Designing a minibinder against a DUF7768 domain-containing protein

The target is a DUF7768 domain-containing protein from Bacillota.

Target sequence: MLITNAKYLKKIVKENSRIYVCSPLSAHTKGGIQLNMLSARDKCNYLNGMFKDTNVKVWASHSYLPMFLDDNVLSERELAIKFGMELLSISDILYVFGDKISSGMKNEIMYAISNNIPIVYESNVKHKLFKFLKEE

Starting binder sequence: VTEEQKKEAREYVERAVKRTEEEYGFTRSGSAVALDELFAYLEDNDLTKEEIKLYMEAFIEVRQERRAAQ

Predicted complex (target, then binder):
Amino acid sequence: MLITNAKYLKKIVKENSRIYVCSPLSAHTKGGIQLNMLSARDKCNYLNGMFKDTNVKVWASHSYLPMFLDDNVLSERELAIKFGMELLSISDILYVFGDKISSGMKNEIMYAISNNIPIVYESNVKHKLFKFLKEE
Amino acid sequence: VTEEQKKEAREYVERAVKRTEEEYGFTRSGSAVALDELFAYLEDNDLTKEEIKLYMEAFIEVRQERRAAQ
């Protein structure tokens, strides 16, 4: 099971890799949720730019599913979570960033570990990620 | 939402998954092609939110069935 810093991302990405972006969504305010969604979209854009001459695909449930679904409707939020897990199940790399490890992120990280999907993390989340992993 | 709409969504997803499986095998890469085709379809057609939900639900269901059949 590979867990490494995102600075080594280019060493593990292959021509057709699919990168799933794992970051916080929930916040106490709608503004905070919107900021989290924009952060995920910005990261997808950054990664797409990094791999622009390849068939690498980057996705985040936070940035694409709200185009179709309302997170404020329980049934639609539940569908988005289930569909997000299908996206992760066909992904090659879990890319973790943000200022915390939310409950949704914990589920994604544990899925990746159980399925031998490499995890890369940005330095800002390293401490919280390894604290979570130590606690099981 | 009608039974015809449910059937249409299910049949579309089944065809996309089967075609990609025949071409690429039951692999992560093949499944990703089916997903890309689904997203393109959802974006390019004037589907209602309720219709889009049927396609997303169908994709989940078909994927679960395919995993169970392996």

All structures and binding outcomes here are computed predictions, not measurements.

The starting binder is our first reference. Its E43 touches target F68, its E57 target L79, and its I60 target K82 and F83. Would one expect E43A+E57M+I60Y to bind less well?

Result: Yes, far weaker binding is predicted. A43 loses target F68, M57 keeps L79, and Y60 trades F83 for E86. Lost nonpolar contact may be responsible, though no single mutation can be blamed.

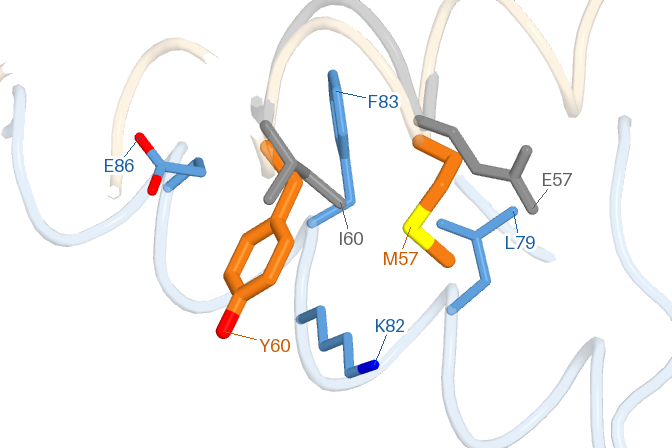
I60Y and E57M near target L79, K82, F83 and E86, with old side chains gray, new ones orange and target residues blue. Here and below, any dashes link polar atoms that lie close in one sampled model; the discussion ignores those that don't recur across predictions.

Binder Q64 only grazes target E86. Does Q64G favour or disfavour binding?

Result: It is predicted to do neither, so the reference stays. G64 has no lasting contact, suggesting that the glutamine adds little.

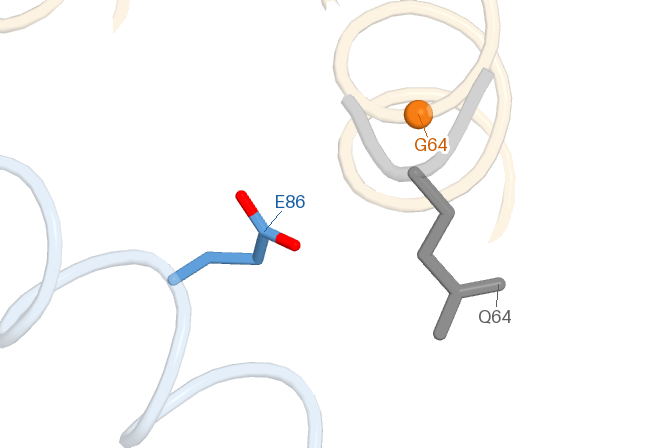
Q64G beside target E86.

Binder R28 touches target I90 and S91, hydrogen-bonds to the S91 backbone and forms a salt bridge with D92. Binder L35 lies against target W59, F83, L87 and I90, and binder F59 against F83. What happens with R28D+L35R+F59R?

Result: Predicted binding falls sharply, and the mutant cannot be placed reliably on the target. Charges on a hydrophobic patch and an acid near target D92 are plausible causes.

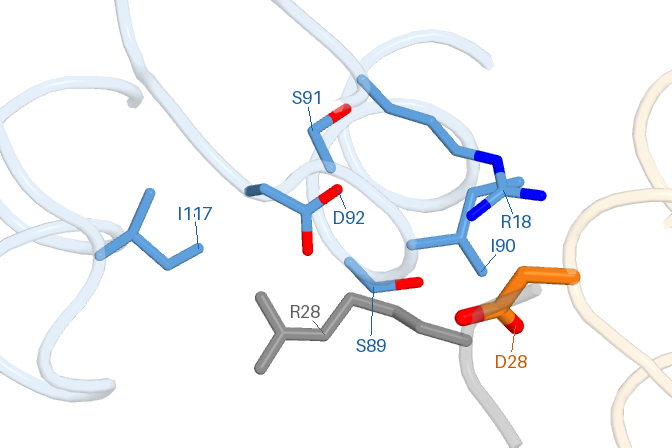
R28D with target I90, S91, D92 and their neighbours.

Binder I52, in helix 3, rests on target F68. Would one expect I52M to weaken binding?

Result: No, comparable binding is predicted, and I52 stays. Methionine, also hydrophobic, meets the same ring.

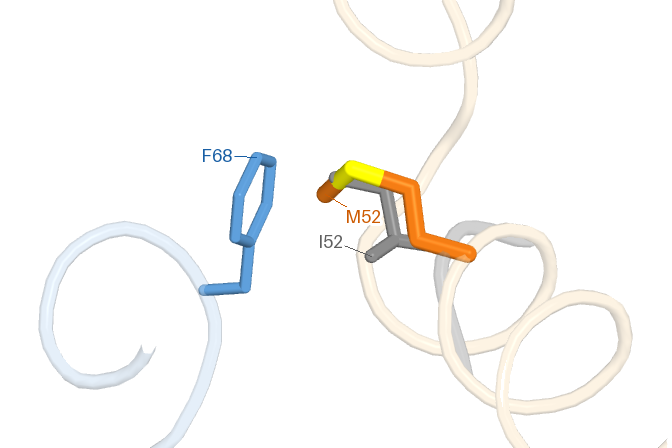
I52M beside target F68.

Binder K49, in helix 3, forms a salt bridge with target E76. Does K49V help or hinder binding?

Result: It hinders predicted binding. V49 touches target F68 instead, and binder L35 loses target W59. The new contact probably cannot repay the lost charge pair.

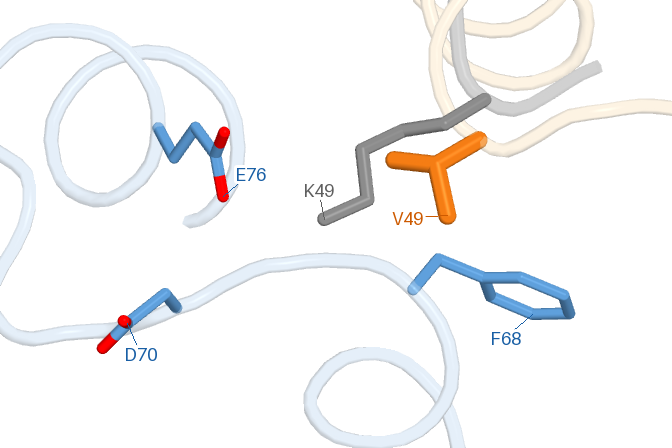
K49V with target F68, D70 and E76.

Binder F59, in helix 3, leans on target F83. If we introduce F59L, what happens?

Result: Predicted binding decreases. L59 still reaches target F83, but binder L38 loses that ring and binder L35 loses target W59. The larger aromatic side chain may support the surrounding packing.

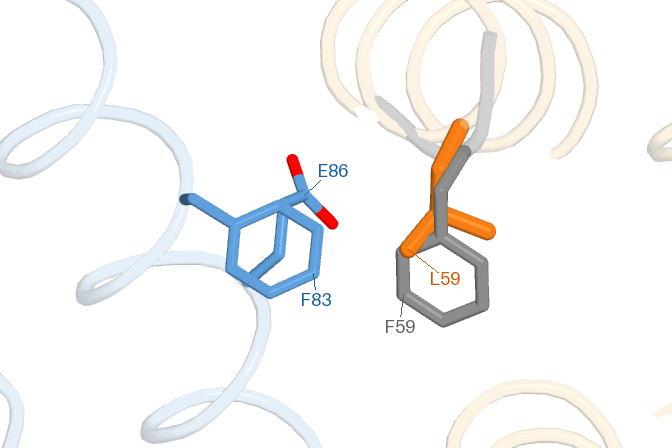
F59L with target F83 and E86.

Binder R28, in helix 2, engages target I90, S91 and D92. Would the R28K mutant bind less well than the reference?

Result: No, better binding is predicted, and it becomes the reference. K28 keeps target I90 and the S91 backbone hydrogen bond but drops the D92 salt bridge. That bridge seems dispensable, though the contacts do not explain the gain.

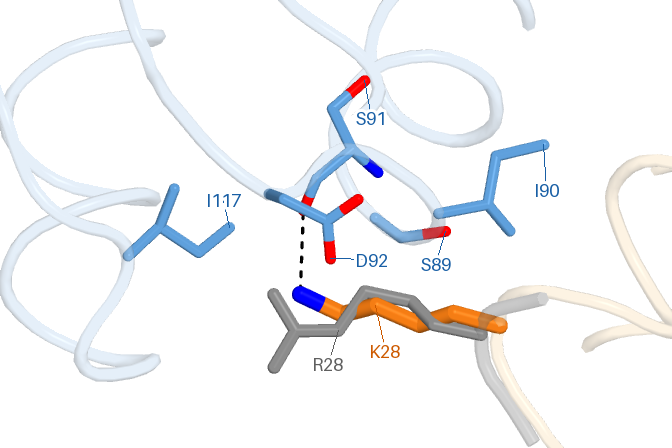
R28K with target I90, S91, D92 and their neighbours.

Binder I60, in helix 3, sits against target K82 and F83. Does I60V favour or disfavour binding?

Result: Neither, by prediction, so I60 stays. V60 keeps both partners and adds target L79. Changes elsewhere may cancel out: binder A32 and F59 gain contacts, while the losses include binder K49's salt bridge.

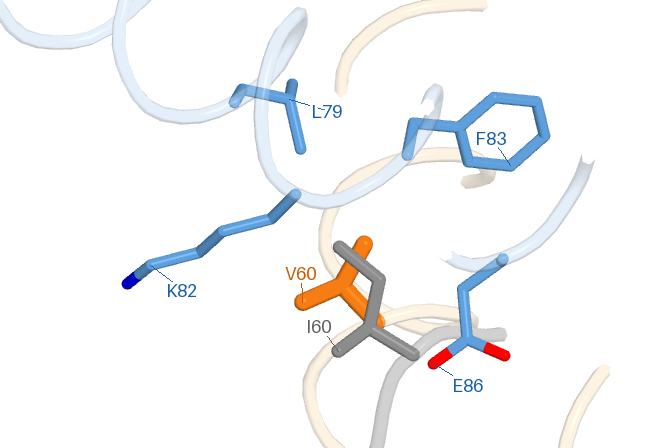
I60V with target L79, K82, F83 and E86.

Binder E8, in helix 1, has no lasting contact with the target. What happens with E8K?

Result: Predicted binding stays about level, and the reference is unchanged. K8 is also away from the interface, which probably makes the charge reversal harmless.

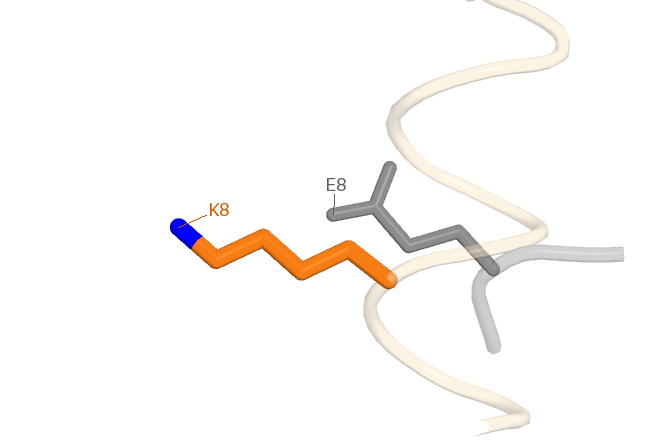
E8K, with no target residue close enough to draw.

Binder L35 touches target W59, F83, L87 and I90, and binder M56 touches target L69, L79 and F83. Binder L47, in a loop, has no steady partner. Would one expect weaker binding from L35A+L47F+M56L?

Result: No, binding is predicted to improve, making this the reference. A35 retains only target W59, F47 stays off the target, and L56 swaps target L69 for L65. Less bulk may let the helices settle differently, but the credit cannot be divided among the mutations.

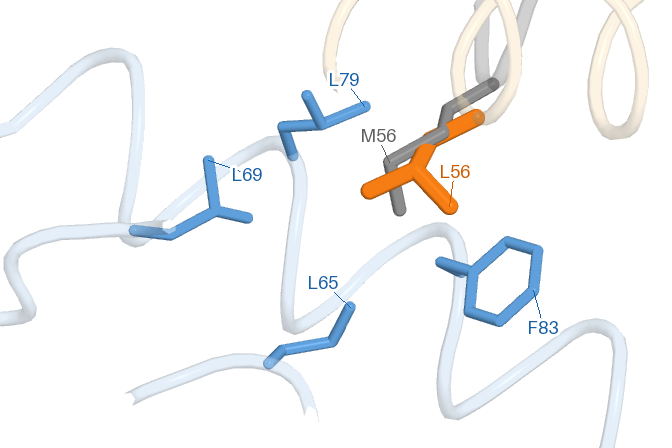
M56L with target L65, L69, L79 and F83.

Binder A35 now touches target W59, binder I52 target F68, and binder I60 target K82, F83 and E86. Does A35I+I52L+I60F help or hinder binding?

Result: It greatly hinders predicted binding. I35 adds target L87 and I90 and L52 keeps F68, but F60 holds only K82. Both mutants with a ring at binder position 60 lose its F83 contact, hinting at a poor fit, though neither isolates that change.

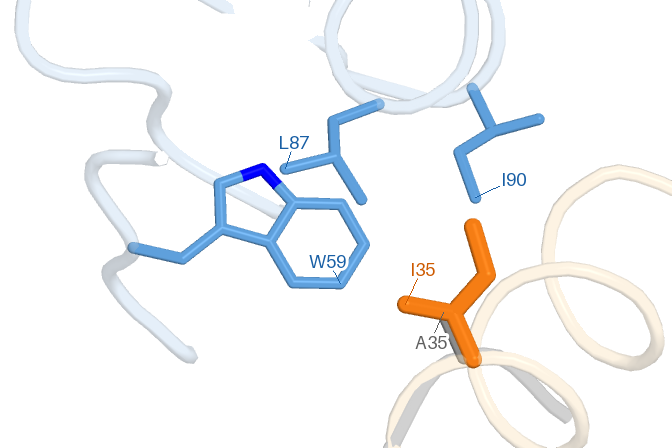
A35I with target W59, L87 and I90.

Binder D36, in helix 2, forms salt bridges with target R18 and K57. If we introduce D36M, what happens?

Result: Predicted binding drops steeply. M36 merely brushes target W59. The likely cause is that an uncharged side chain cannot pair with the basic residues.

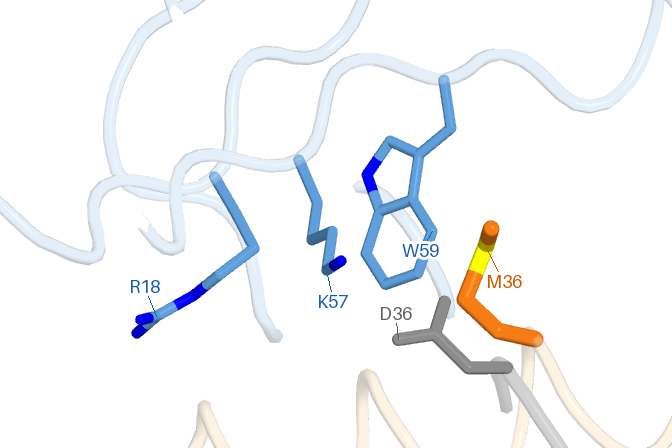
D36M with target R18, K57 and W59.

Binder F39 nestles among target W59, Y64, F83 and L87. Binder E57 touches target L79, and binder Q64 grazes target E86. Would one expect F39Y+E57L+Q64N to bind less well?

Result: Yes, weaker binding is predicted. Y39 loses target W59, L57 and N64 only skim their partners, and binder I60 loses target E86. A hydroxyl may suit this hydrophobic site poorly, but the other mutations could contribute.

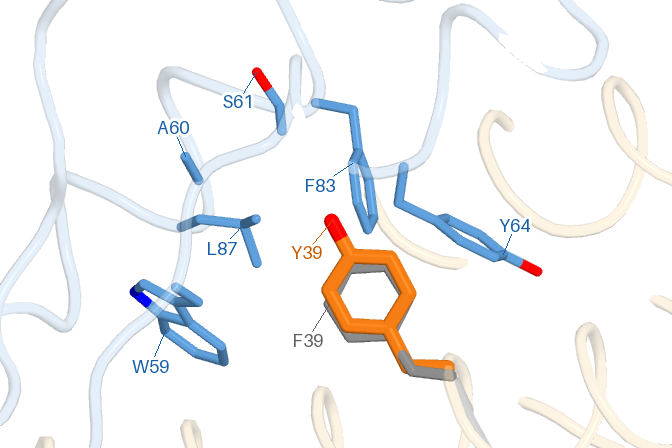
F39Y with target W59, Y64, F83, L87 and their neighbours.

Binder S31, in helix 2, lies against target I90. Does S31M favour or disfavour binding?

Result: It disfavours predicted binding. M31 still meets target I90, and binder R63 gains a hydrogen bond to target S89, so the contacts leave the decline unexplained.

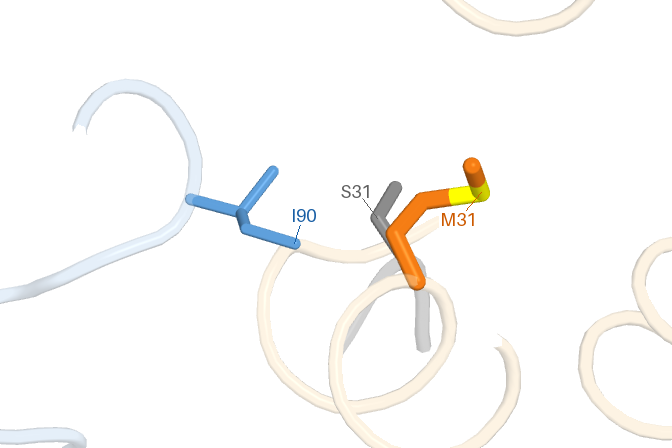
S31M beside target I90.

Binder D36 pairs with target R18 and K57, binder I52 touches target F68, and binder I60 meets target K82, F83 and E86. What happens with D36N+I52T+I60V?

Result: Predicted binding decreases. N36 only brushes target K57 and W59, T52 keeps F68, and V60 loses E86. Binder K49 also lets go of target E76. Lost salt bridges are a likely cause, consistent with D36M and K49V.

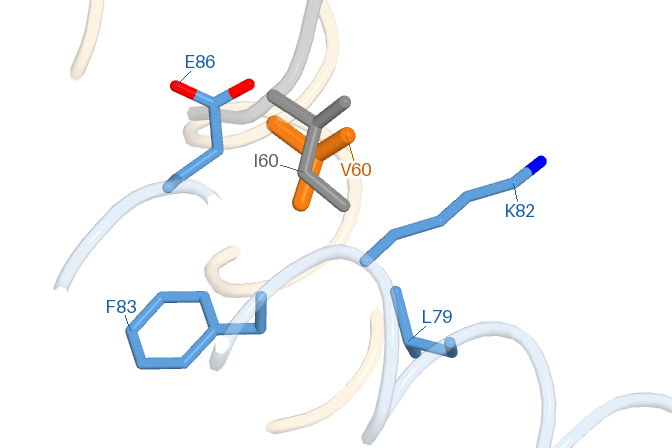
I60V with target L79, K82, F83 and E86.

Binder I52 still rests on target F68, but the reference has changed since methionine was last tried here. Would I52M now be expected to weaken binding?

Result: No, better binding is predicted, and this mutant becomes the reference. M52 keeps target F68, and binder L56 now reaches it too. The same mutation is neutral in the starting binder, so its benefit may depend on L56, one helical turn away.

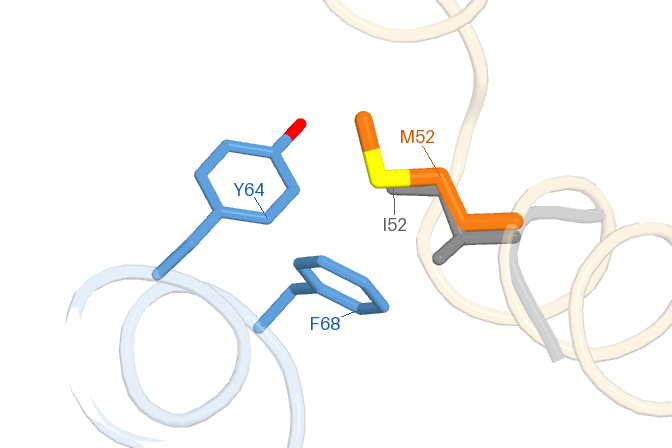
I52M with target Y64 and F68.

Binder K28 touches target I90 and hydrogen-bonds to the backbone of target S91. Does K28V help or hinder binding?

Result: It greatly hinders predicted binding. V28 keeps target I90 but loses the hydrogen bond, while binder L38 loses target F83 and binder F39 loses target W59. A long donor such as lysine or arginine probably helps anchor helix 2.

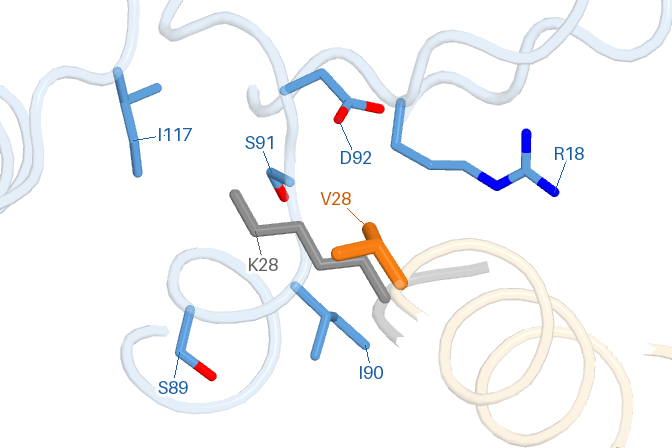
K28V with target I90, S91, D92 and their neighbours.

The best design overall carries R28K+L35A+L47F+I52M+M56L. Its interface is modelled with confidence, and it is predicted to bind far better than the starting binder.

Final sequence: VTEEQKKEAREYVERAVKRTEEEYGFTKSGSAVAADELFAYLEDNDFTKEEMKLYLEAFIEVRQERRAAQ

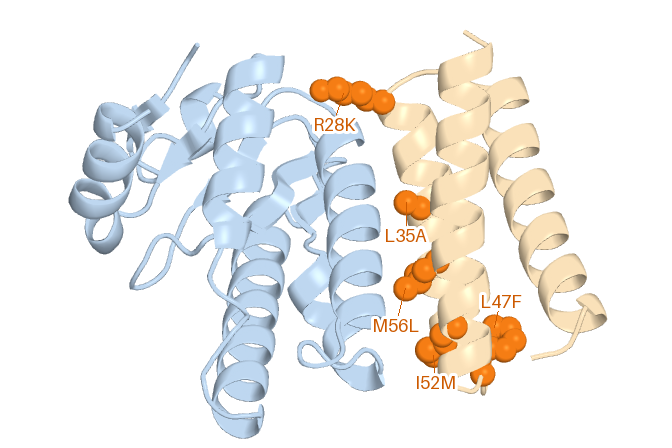
The final complex, with the target pale blue, the binder pale orange and side chains that differ from the start as orange spheres.

Against this target, the predictions favour a hydrophobic centre on binder helices 2 and 3, flanked by charged anchors. In the centre, they favour phenylalanine at binder position 39, among target W59, Y64, F83 and L87, and at position 59, against target F83. Binder M52 and L56 together cover target F68, while isoleucine or valine suits position 60. Small residues do well at binder positions 31 and 35, although A35 is only tested in combination.

Around that centre, the predictions favour lysine at binder position 28 for the target S91 backbone, aspartate at 36 for target R18 and K57, and lysine at 49 for target E76. They argue against replacing these anchors with uncharged residues, putting methionine at binder position 31 or trimming 59 to leucine. Less certainly, since the evidence comes from combined mutations, they also discourage aromatic rings at 60, tyrosine at 39 and charges in the hydrophobic centre.